# Nanobody design against an archaeal KH domain

The site on this target, an archaeal K Homology domain-containing protein, poses a mixed chemical problem. Its mostly helical surface carries methionines and isoleucines beside polar and charged groups, so a binder has to cover hydrophobic side chains without stranding their hydrogen-bonding neighbours. Every structure and binding effect described here is predicted by computation, not measured.

Target sequence: MAVLNLQTIRYINLLDNTARVKTRKCFLYNNAIIFAVPQHMMMKAIGPNARNIRIIQEKLGKKIRIIREADGIEDAERFVKDITSPVSFKSLEIKEGMFILSSGGIQSKAALMGRNKRRLEELRQITKDTFAMDLKIF

Starting nanobody: QLQLVESGGGLVQAGGSLRLSCTASGSTGPMGWFRQGPGKEREFVAVINWAGDKTYYVDSVKGRFTISRDNAKNTLYLQMNSLKSEDTAVYYCAALTDRSPNYLYWGKGTRVTVSS

This is the structural model for those sequences.
Amino acid sequence: MAVLNLQTIRYINLLDNTARVKTRKCFLYNNAIIFAVPQHMMMKAIGPNARNIRIIQEKLGKKIRIIREADGIEDAERFVKDITSPVSFKSLEIKEGMFILSSGGIQSKAALMGRNKRRLEELRQITKDTFAMDLKIF
Amino acid sequence: QLQLVESGGGLVQAGGSLRLSCTASGSTGPMGWFRQGPGKEREFVAVINWAGDKTYYVDSVKGRFTISRDNAKNTLYLQMNSLKSEDTAVYYCAALTDRSPNYLYWGKGTRVTVSS
Repeated sequence: MAVLNLQTIRYINLLDNTARVKTRKCFLYNNAIIFAVPQHMMMKAIGPNARNIRIIQEKLGKKIRIIREADGIEDAERFVKDITSPVSFKSLEIKEGMFILSSGGIQSKAALMGRNKRRLEELRQITKDTFAMDLKIF
Repeated sequence: QLQLVESGGGLVQAGGSLRLSCTASGSTGPMGWFRQGPGKEREFVAVINWAGDKTYYVDSVKGRFTISRDNAKNTLYLQMNSLKSEDTAVYYCAALTDRSPNYLYWGKGTRVTVSS
């Protein structure tokens, strides 16, 4: 997978210790820590009344989100929509070996780009780490 | 709002069997069972994905409980065999949907009492 860093390892270990759910798929996006897990592990990761999410948020001081992991490149549009939610977009296509995200409007594009293109850069890193593919927003 | 209604709880002797059902008011993603024993926190029991082909069980029920679902009836089942006194709990149905993927919907629970 992508290059491990000590911060990501710490997050992954905290999820394992809190919810007993193991994943190596952990991303930063829009001031949140996102864990991608298999669909059948999502309820365990969340916990009753979101207990596990709440415990991790308290320890890290950051928003936590649990999403379903990607099921191959054909699942990429759903996976990227889960990441960018609640901001929506029109489509995600593959052209010339990269993802082309069509925002569908000026407001959506601005939200997906973020200040100083921060959200775009985070999303590009996530798609490189997950699919070995770069991403552009139109 | 998605609503979940459990049924099938009751009193059963140790070593016996019981089948729980949970009917959802609409389509769901994964569904599962949690339980809360006397003086304990609610704990995970079992989960099944939408397609019905991937399951996961807490170790204490593995080999004794079987989770299944019938998507045509929006119904989740838990077959509980070889029941033990420590299985005594209120059993709760839970579901996730695509619209609110970190919000667990809950039923009101059905009580299972295992007597010796």

Numbering is sequential along each chain, not by an antibody scheme. Mutations are always in the binder, and each trial is made on and compared with the running best, initially the starting nanobody.

## The rim at target Gln39 and His40

Trial 1 is N49D+A95S. Asn49 rests against target Gln39, while Ala95 grazes target Met43. Computed binding goes down. No reliable pose emerges, so contacts cannot show which mutation is responsible.

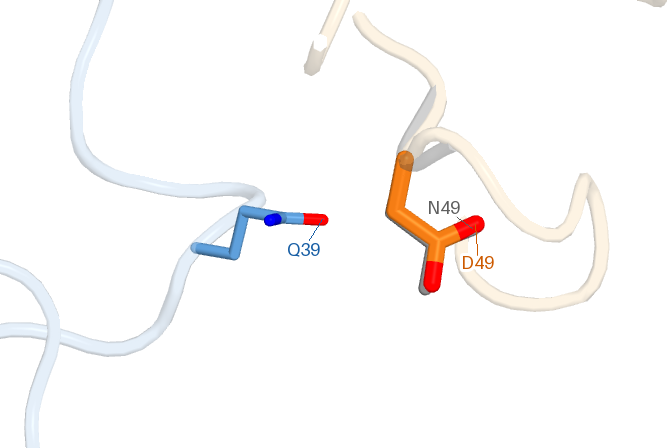
N49D by target Gln39, overlaid on the earlier pose, with the old side chain gray, the new one orange and target residues blue. These views use one predicted model apiece and draw its polar contacts as dashes; the text follows the consensus of the predictions, so the two can differ.

In trial 2, P30T replaces a proline that also lies against target Gln39. The variant is predicted to bind far worse. Its placement is uncertain, but proline's rigid ring may be holding this loop in shape.

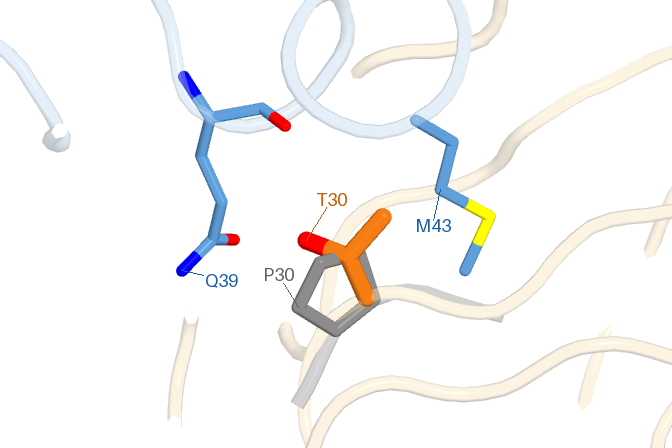
P30T overlaid on the earlier pose, with target Gln39 and Met43.

Trial 3, V47Y, changes a valine touching target His40 and Met43. Computed binding goes down sharply, with no dependable pose. An aromatic ring is probably too large for this space.

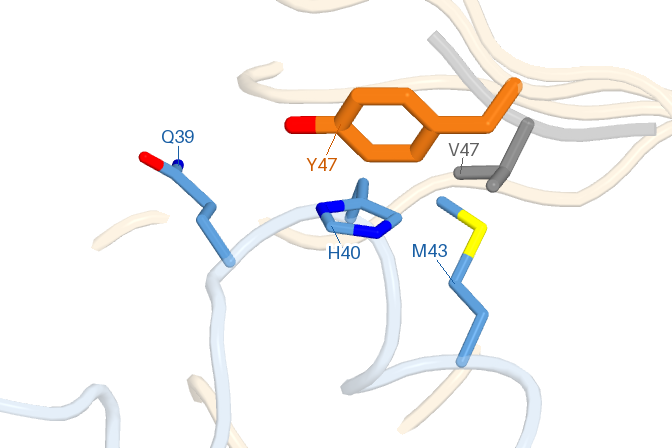
V47Y with target Gln39, His40 and Met43.

## The patch around target Met43 and Ile46

Trial 4 is A94I+N102I. Ala94 contacts target Met43, and Asn102 sits against target Ile46, Ile53 and Ile66, hydrogen bonding to the backbone of the last. The design is predicted to bind much more weakly and cannot be placed reliably. Isoleucine's side chain cannot make that bond, and crowding at position 94 may add to the cost.

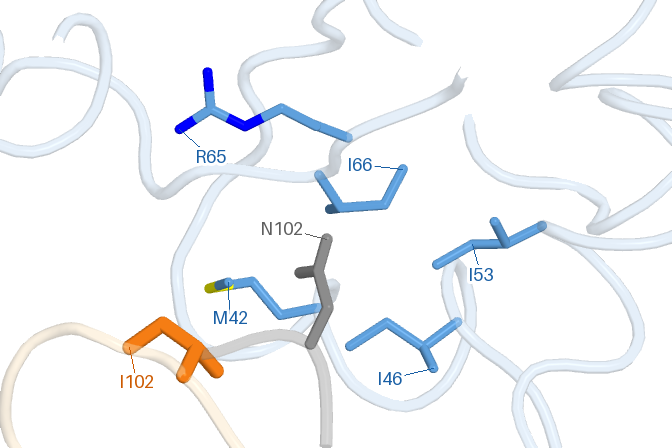
N102I overlaid on the earlier pose, near target Ile46, Ile53 and Ile66.

Trial 5, P30L+L96I, alters the proline beside target Gln39 and a leucine spanning target Met42, Met43 and Ile46. Computed binding goes down steeply, leaving the pose unresolved. A looser loop or isoleucine's branch near the backbone could be responsible.

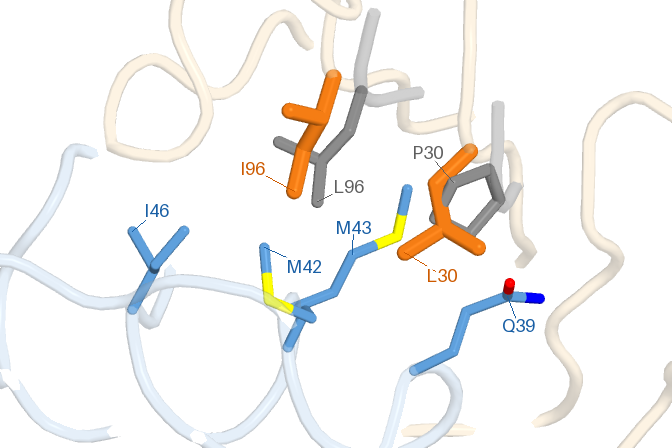
P30L+L96I with target Gln39, Met42, Met43 and Ile46.

In trial 6, P30L+L104P changes the same proline and a leucine lying on target Met43 and Ile46. The variant is predicted to bind worse, again without a trustworthy pose. Pro104 may lose hydrophobic contact or distort its loop, though its effect is not isolated.

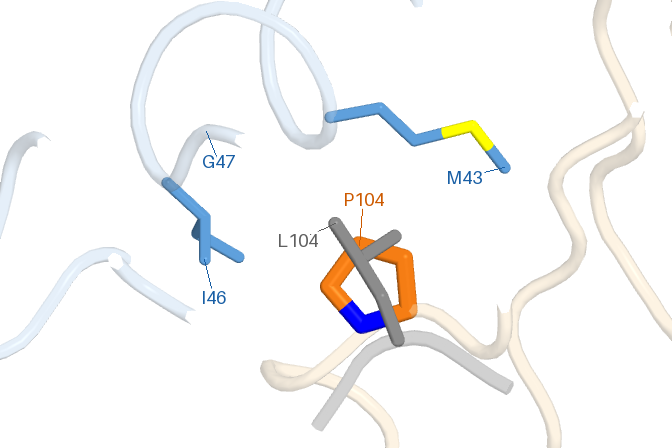
L104P with target Met43, Ile46 and Gly47.

Trial 7, G32K, adds a side chain where glycine just brushes target Met43. Computed binding goes down by a large margin. No clear complex forms in the model, plausibly because a long, charged lysine fits poorly beside that methionine.

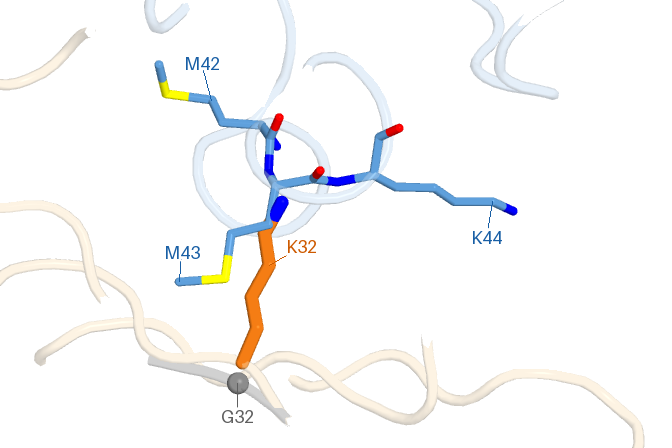
G32K overlaid on the earlier pose, with target Met42, Met43 and Lys44.

Trial 8, V47F+L96D, replaces two aliphatic residues that both touch target Met43. The design is predicted to bind far more weakly, and its pose is uncertain. Phenylalanine may crowd the interface, while aspartate would bring a charge against nonpolar side chains.

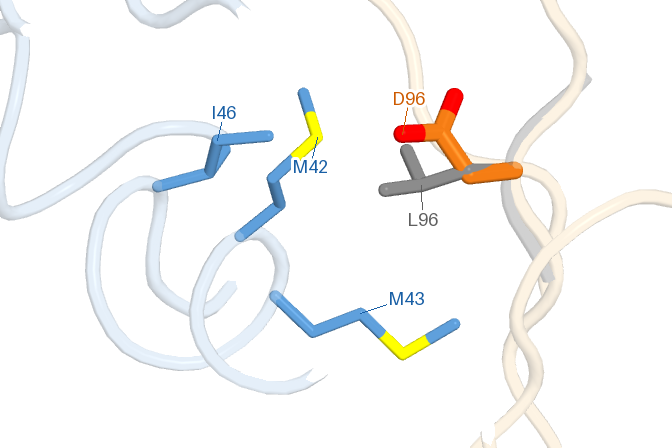
L96D overlaid on the earlier pose, with target Met42, Met43 and Ile46.

## The binder loops facing target Gln39

Trial 9 is M31L+N49D. Met31 only skims target Met43, and Asn49 contacts target Gln39. Computed binding goes up, and this becomes the running best. Leu31 and Asp49 make the same contacts as their predecessors, while binder Lys54 leaves target His40, so contacts do not explain the gain. Aspartate might suit the target's nearby positive charges, but N49D also appears in trial 1, and neither mutation can take sole credit.

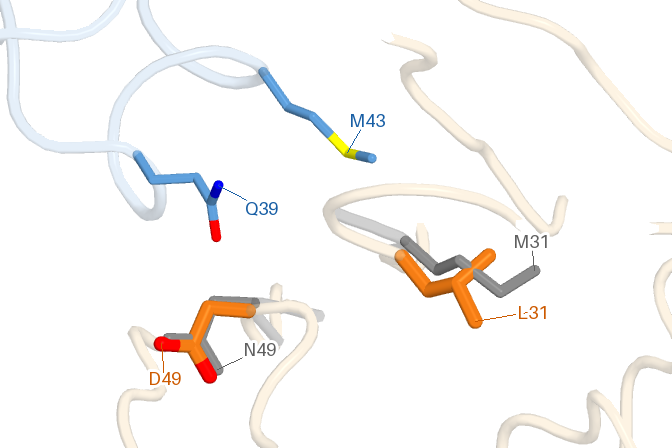
M31L+N49D with target Gln39 and Met43.

Trial 10, W50S, replaces a tryptophan joined to target Gln39 by a backbone hydrogen bond. The variant is predicted to bind much more tightly and is carried forward as the running best. Ser50 keeps that bond and adds another to Gln39, and binder Lys54 returns to target His40. A small hydroxyl probably suits the glutamine's polar amide better than a bulky indole does.

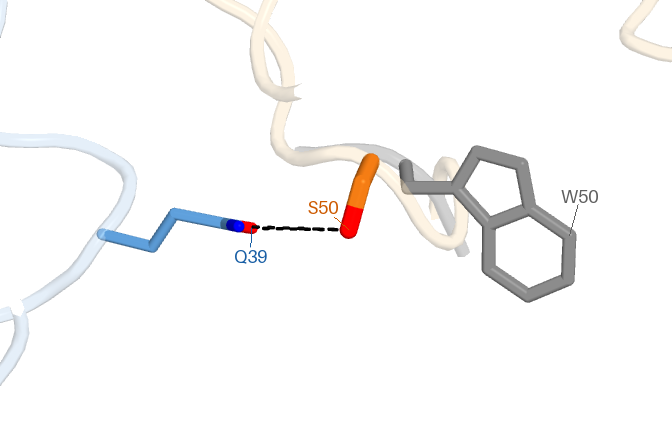
W50S with target Gln39.

In trial 11, G29Y changes a glycine with no consistent target contact. Computed binding goes down. Tyr29 finds no steady partner either, so the cause may be indirect, such as altered loop shape.

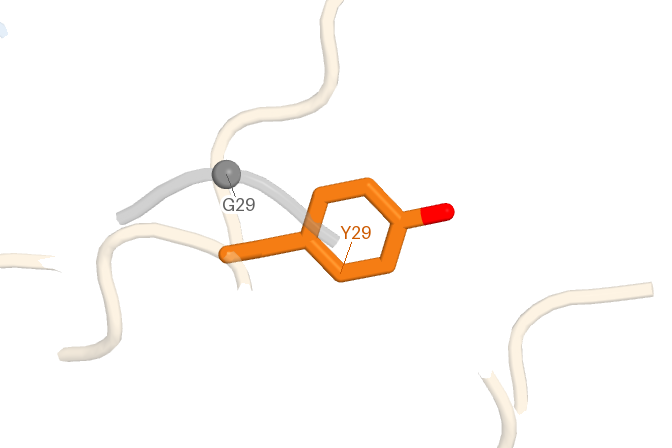
G29Y, with no target residue near enough to draw.

## The span from target Gln39 to Ile66

Trial 12, L96Y, replaces the leucine on target Met42, Met43 and Ile46. The design is predicted to bind far worse and has no reliable pose. Leucine's size and nonpolar shape probably match this patch in a way that a flat, hydroxyl-tipped ring cannot.

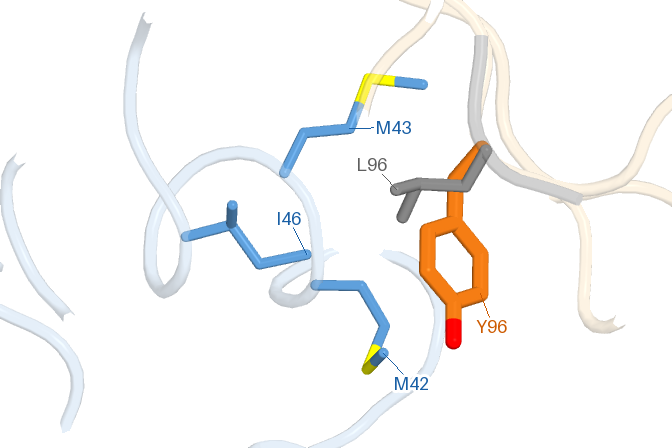
L96Y with target Met42, Met43 and Ile46.

Trial 13, V47T+N102V, changes the valine on target His40 and Met43 and the asparagine bonded to target Ile66. Computed binding goes down sharply. Thr47 keeps only target His40, Val102 touches target Met42 and Ile46 without the backbone bond, and binder Leu104 loses target Ile46. Both the thinner hydrophobic cover and the missing bond may contribute.

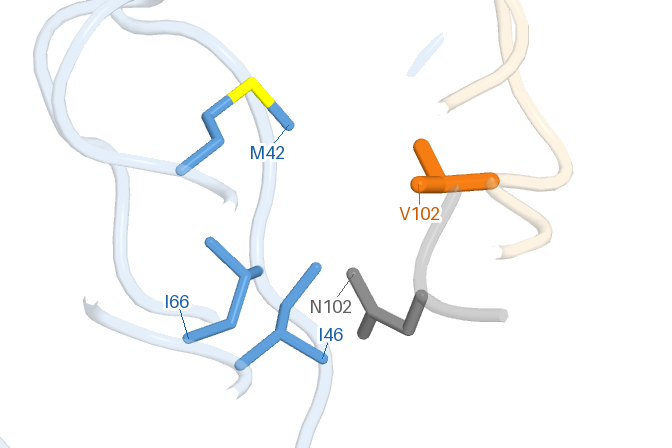
N102V with target Met42, Ile46 and Ile66, the old binder overlaid on the new pose.

Trial 14, L31M+D49N, restores the starting residues where Leu31 grazes target Met43 and Asp49 meets target Gln39. The variant is predicted to bind more weakly. Met31 still grazes its partner, while Asn49 only brushes target Gln39 and His40. The Leu31 and Asp49 pair thus seems useful alongside Ser50 too, perhaps by seating the binder closer to target Gln39.

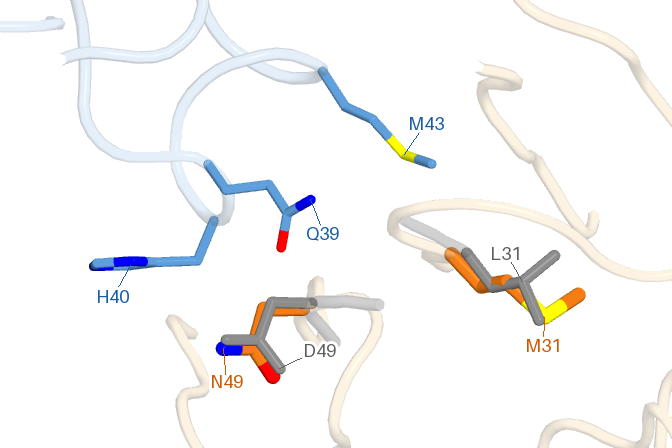
L31M+D49N with target Gln39, His40 and Met43.

In trial 15, S50Y+A94F replaces the serine bonded to target Gln39 and the alanine against target Met43. Computed binding goes down greatly, and the complex cannot be modelled with confidence. Either ring could be too bulky for its position.

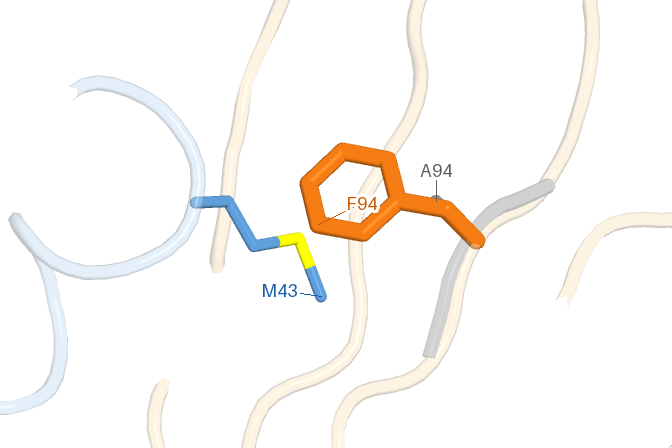
A94F overlaid on the earlier pose, with target Met43.

Trial 16, P30L+L31M, alters the proline on target Gln39 and the leucine skimming target Met43. The design is predicted to bind far worse. Leu30 reaches target Gln39, Met42 and Met43, while Met31 stays marginal. Binder Lys54 gains a backbone hydrogen bond with target Gln39 and a salt bridge to target Asp71, and binder Tyr56 meets target His40. However, binder Phe34 and Arg42 leave target Pro48, and binder Glu41 loses its salt bridge to target Arg51. The nanobody appears to tilt, gaining one edge at the other's expense.

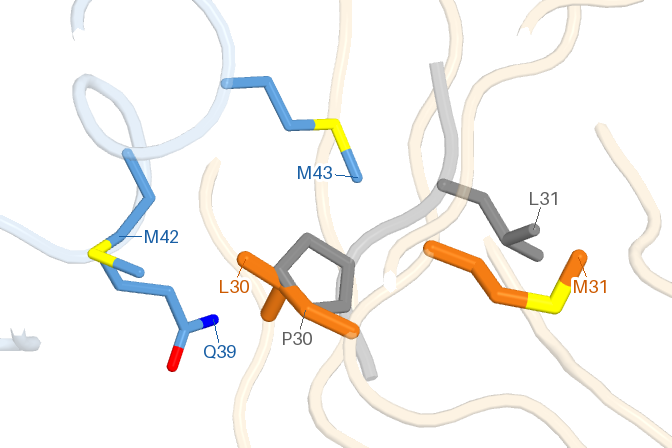
P30L+L31M with target Gln39, Met42 and Met43.

Trial 17 makes N102I alone, at the asparagine nestled among target Ile46, Ile53 and Ile66. Computed binding goes down steeply. Ile102 touches only target Met42, and binder Ser100 gains contact and a backbone hydrogen bond with target Asp82. Despite the hydrophobic surroundings, the asparagine's bond to the target Ile66 backbone probably anchors this loop.

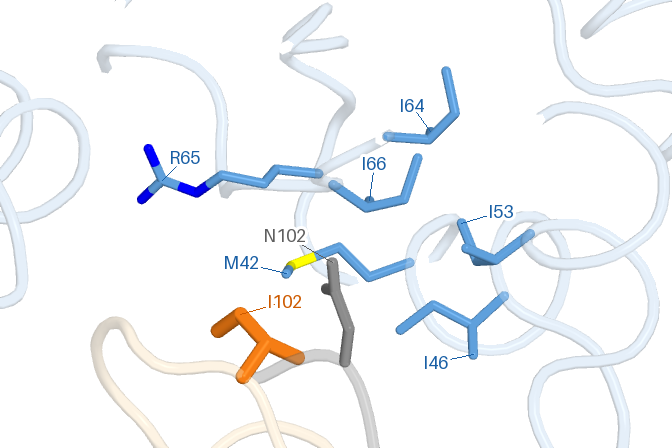
N102I near target Met42, Ile46, Ile53 and Ile66.

Trial 18, S50E+L96T, changes the serine bonded to target Gln39 and the leucine covering target Met42, Met43 and Ile46. The variant is predicted to bind much more weakly. Glu50 retains only the backbone bond, and Thr96 reaches only target Met43, which binder Ala94 no longer touches. Threonine is probably too short and polar here, though the lost serine bond may matter too.

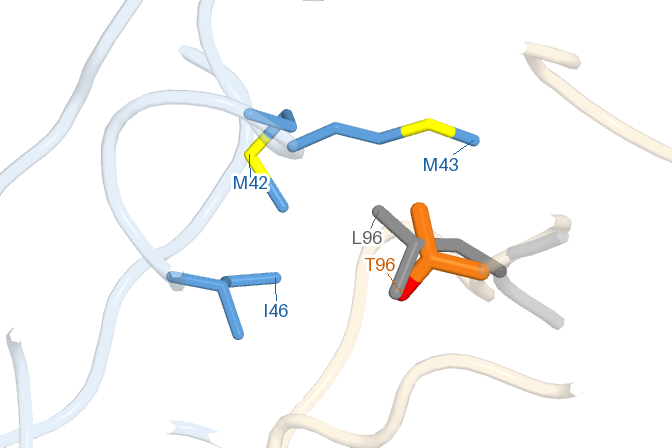
L96T with target Met42, Met43 and Ile46.

## The whole interface

The best design overall comes from trial 10 and carries M31L+N49D+W50S. It is predicted to bind far better than the start, with moderate confidence in the modelled interface.

Final sequence: QLQLVESGGGLVQAGGSLRLSCTASGSTGPLGWFRQGPGKEREFVAVIDSAGDKTYYVDSVKGRFTISRDNAKNTLYLQMNSLKSEDTAVYYCAALTDRSPNYLYWGKGTRVTVSS

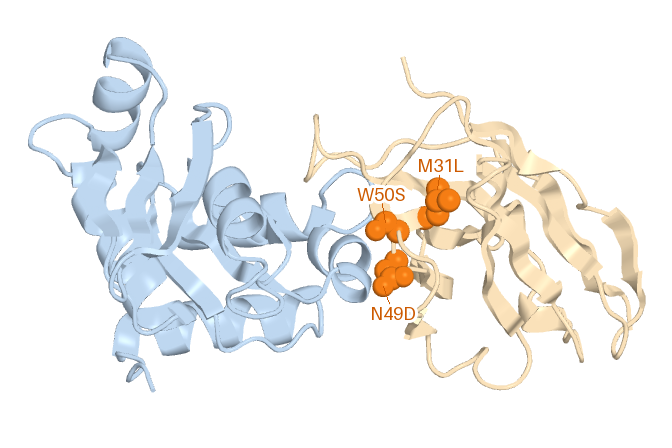
The final complex, with the target pale blue, the binder pale orange and the M31L+N49D+W50S side chains as orange spheres.

The predictions favor snug aliphatic cover for target Met43 from binder Val47, Ala94, Leu96 and Leu104, with both leucines also reaching target Ile46. They favor small polar side chains where hydrogen bonds are available: binder Ser50 at target Gln39, and binder Asn102 at the backbone of target Ile66. In the binder's loops, Pro30 is preferred, as are Leu31 and Asp49 together.

The modelled edges rest on binder Phe34, Arg42 and Trp106 at target Pro48, binder Glu41 at target Arg51, and binder Lys54 and Tyr56 across target His40, Met41 and Lys44, although no trial tests these positions directly.

Single mutations argue against aromatic bulk at binder positions 47 and 96, large replacements for Gly29 and Gly32, and a hydrophobic swap at 102. Bulk at 94 and proline at 104 look unfavorable too, but only on the evidence of paired mutations. Overall, the predictions favor refining the polar rim while leaving the fit of the hydrophobic centre intact.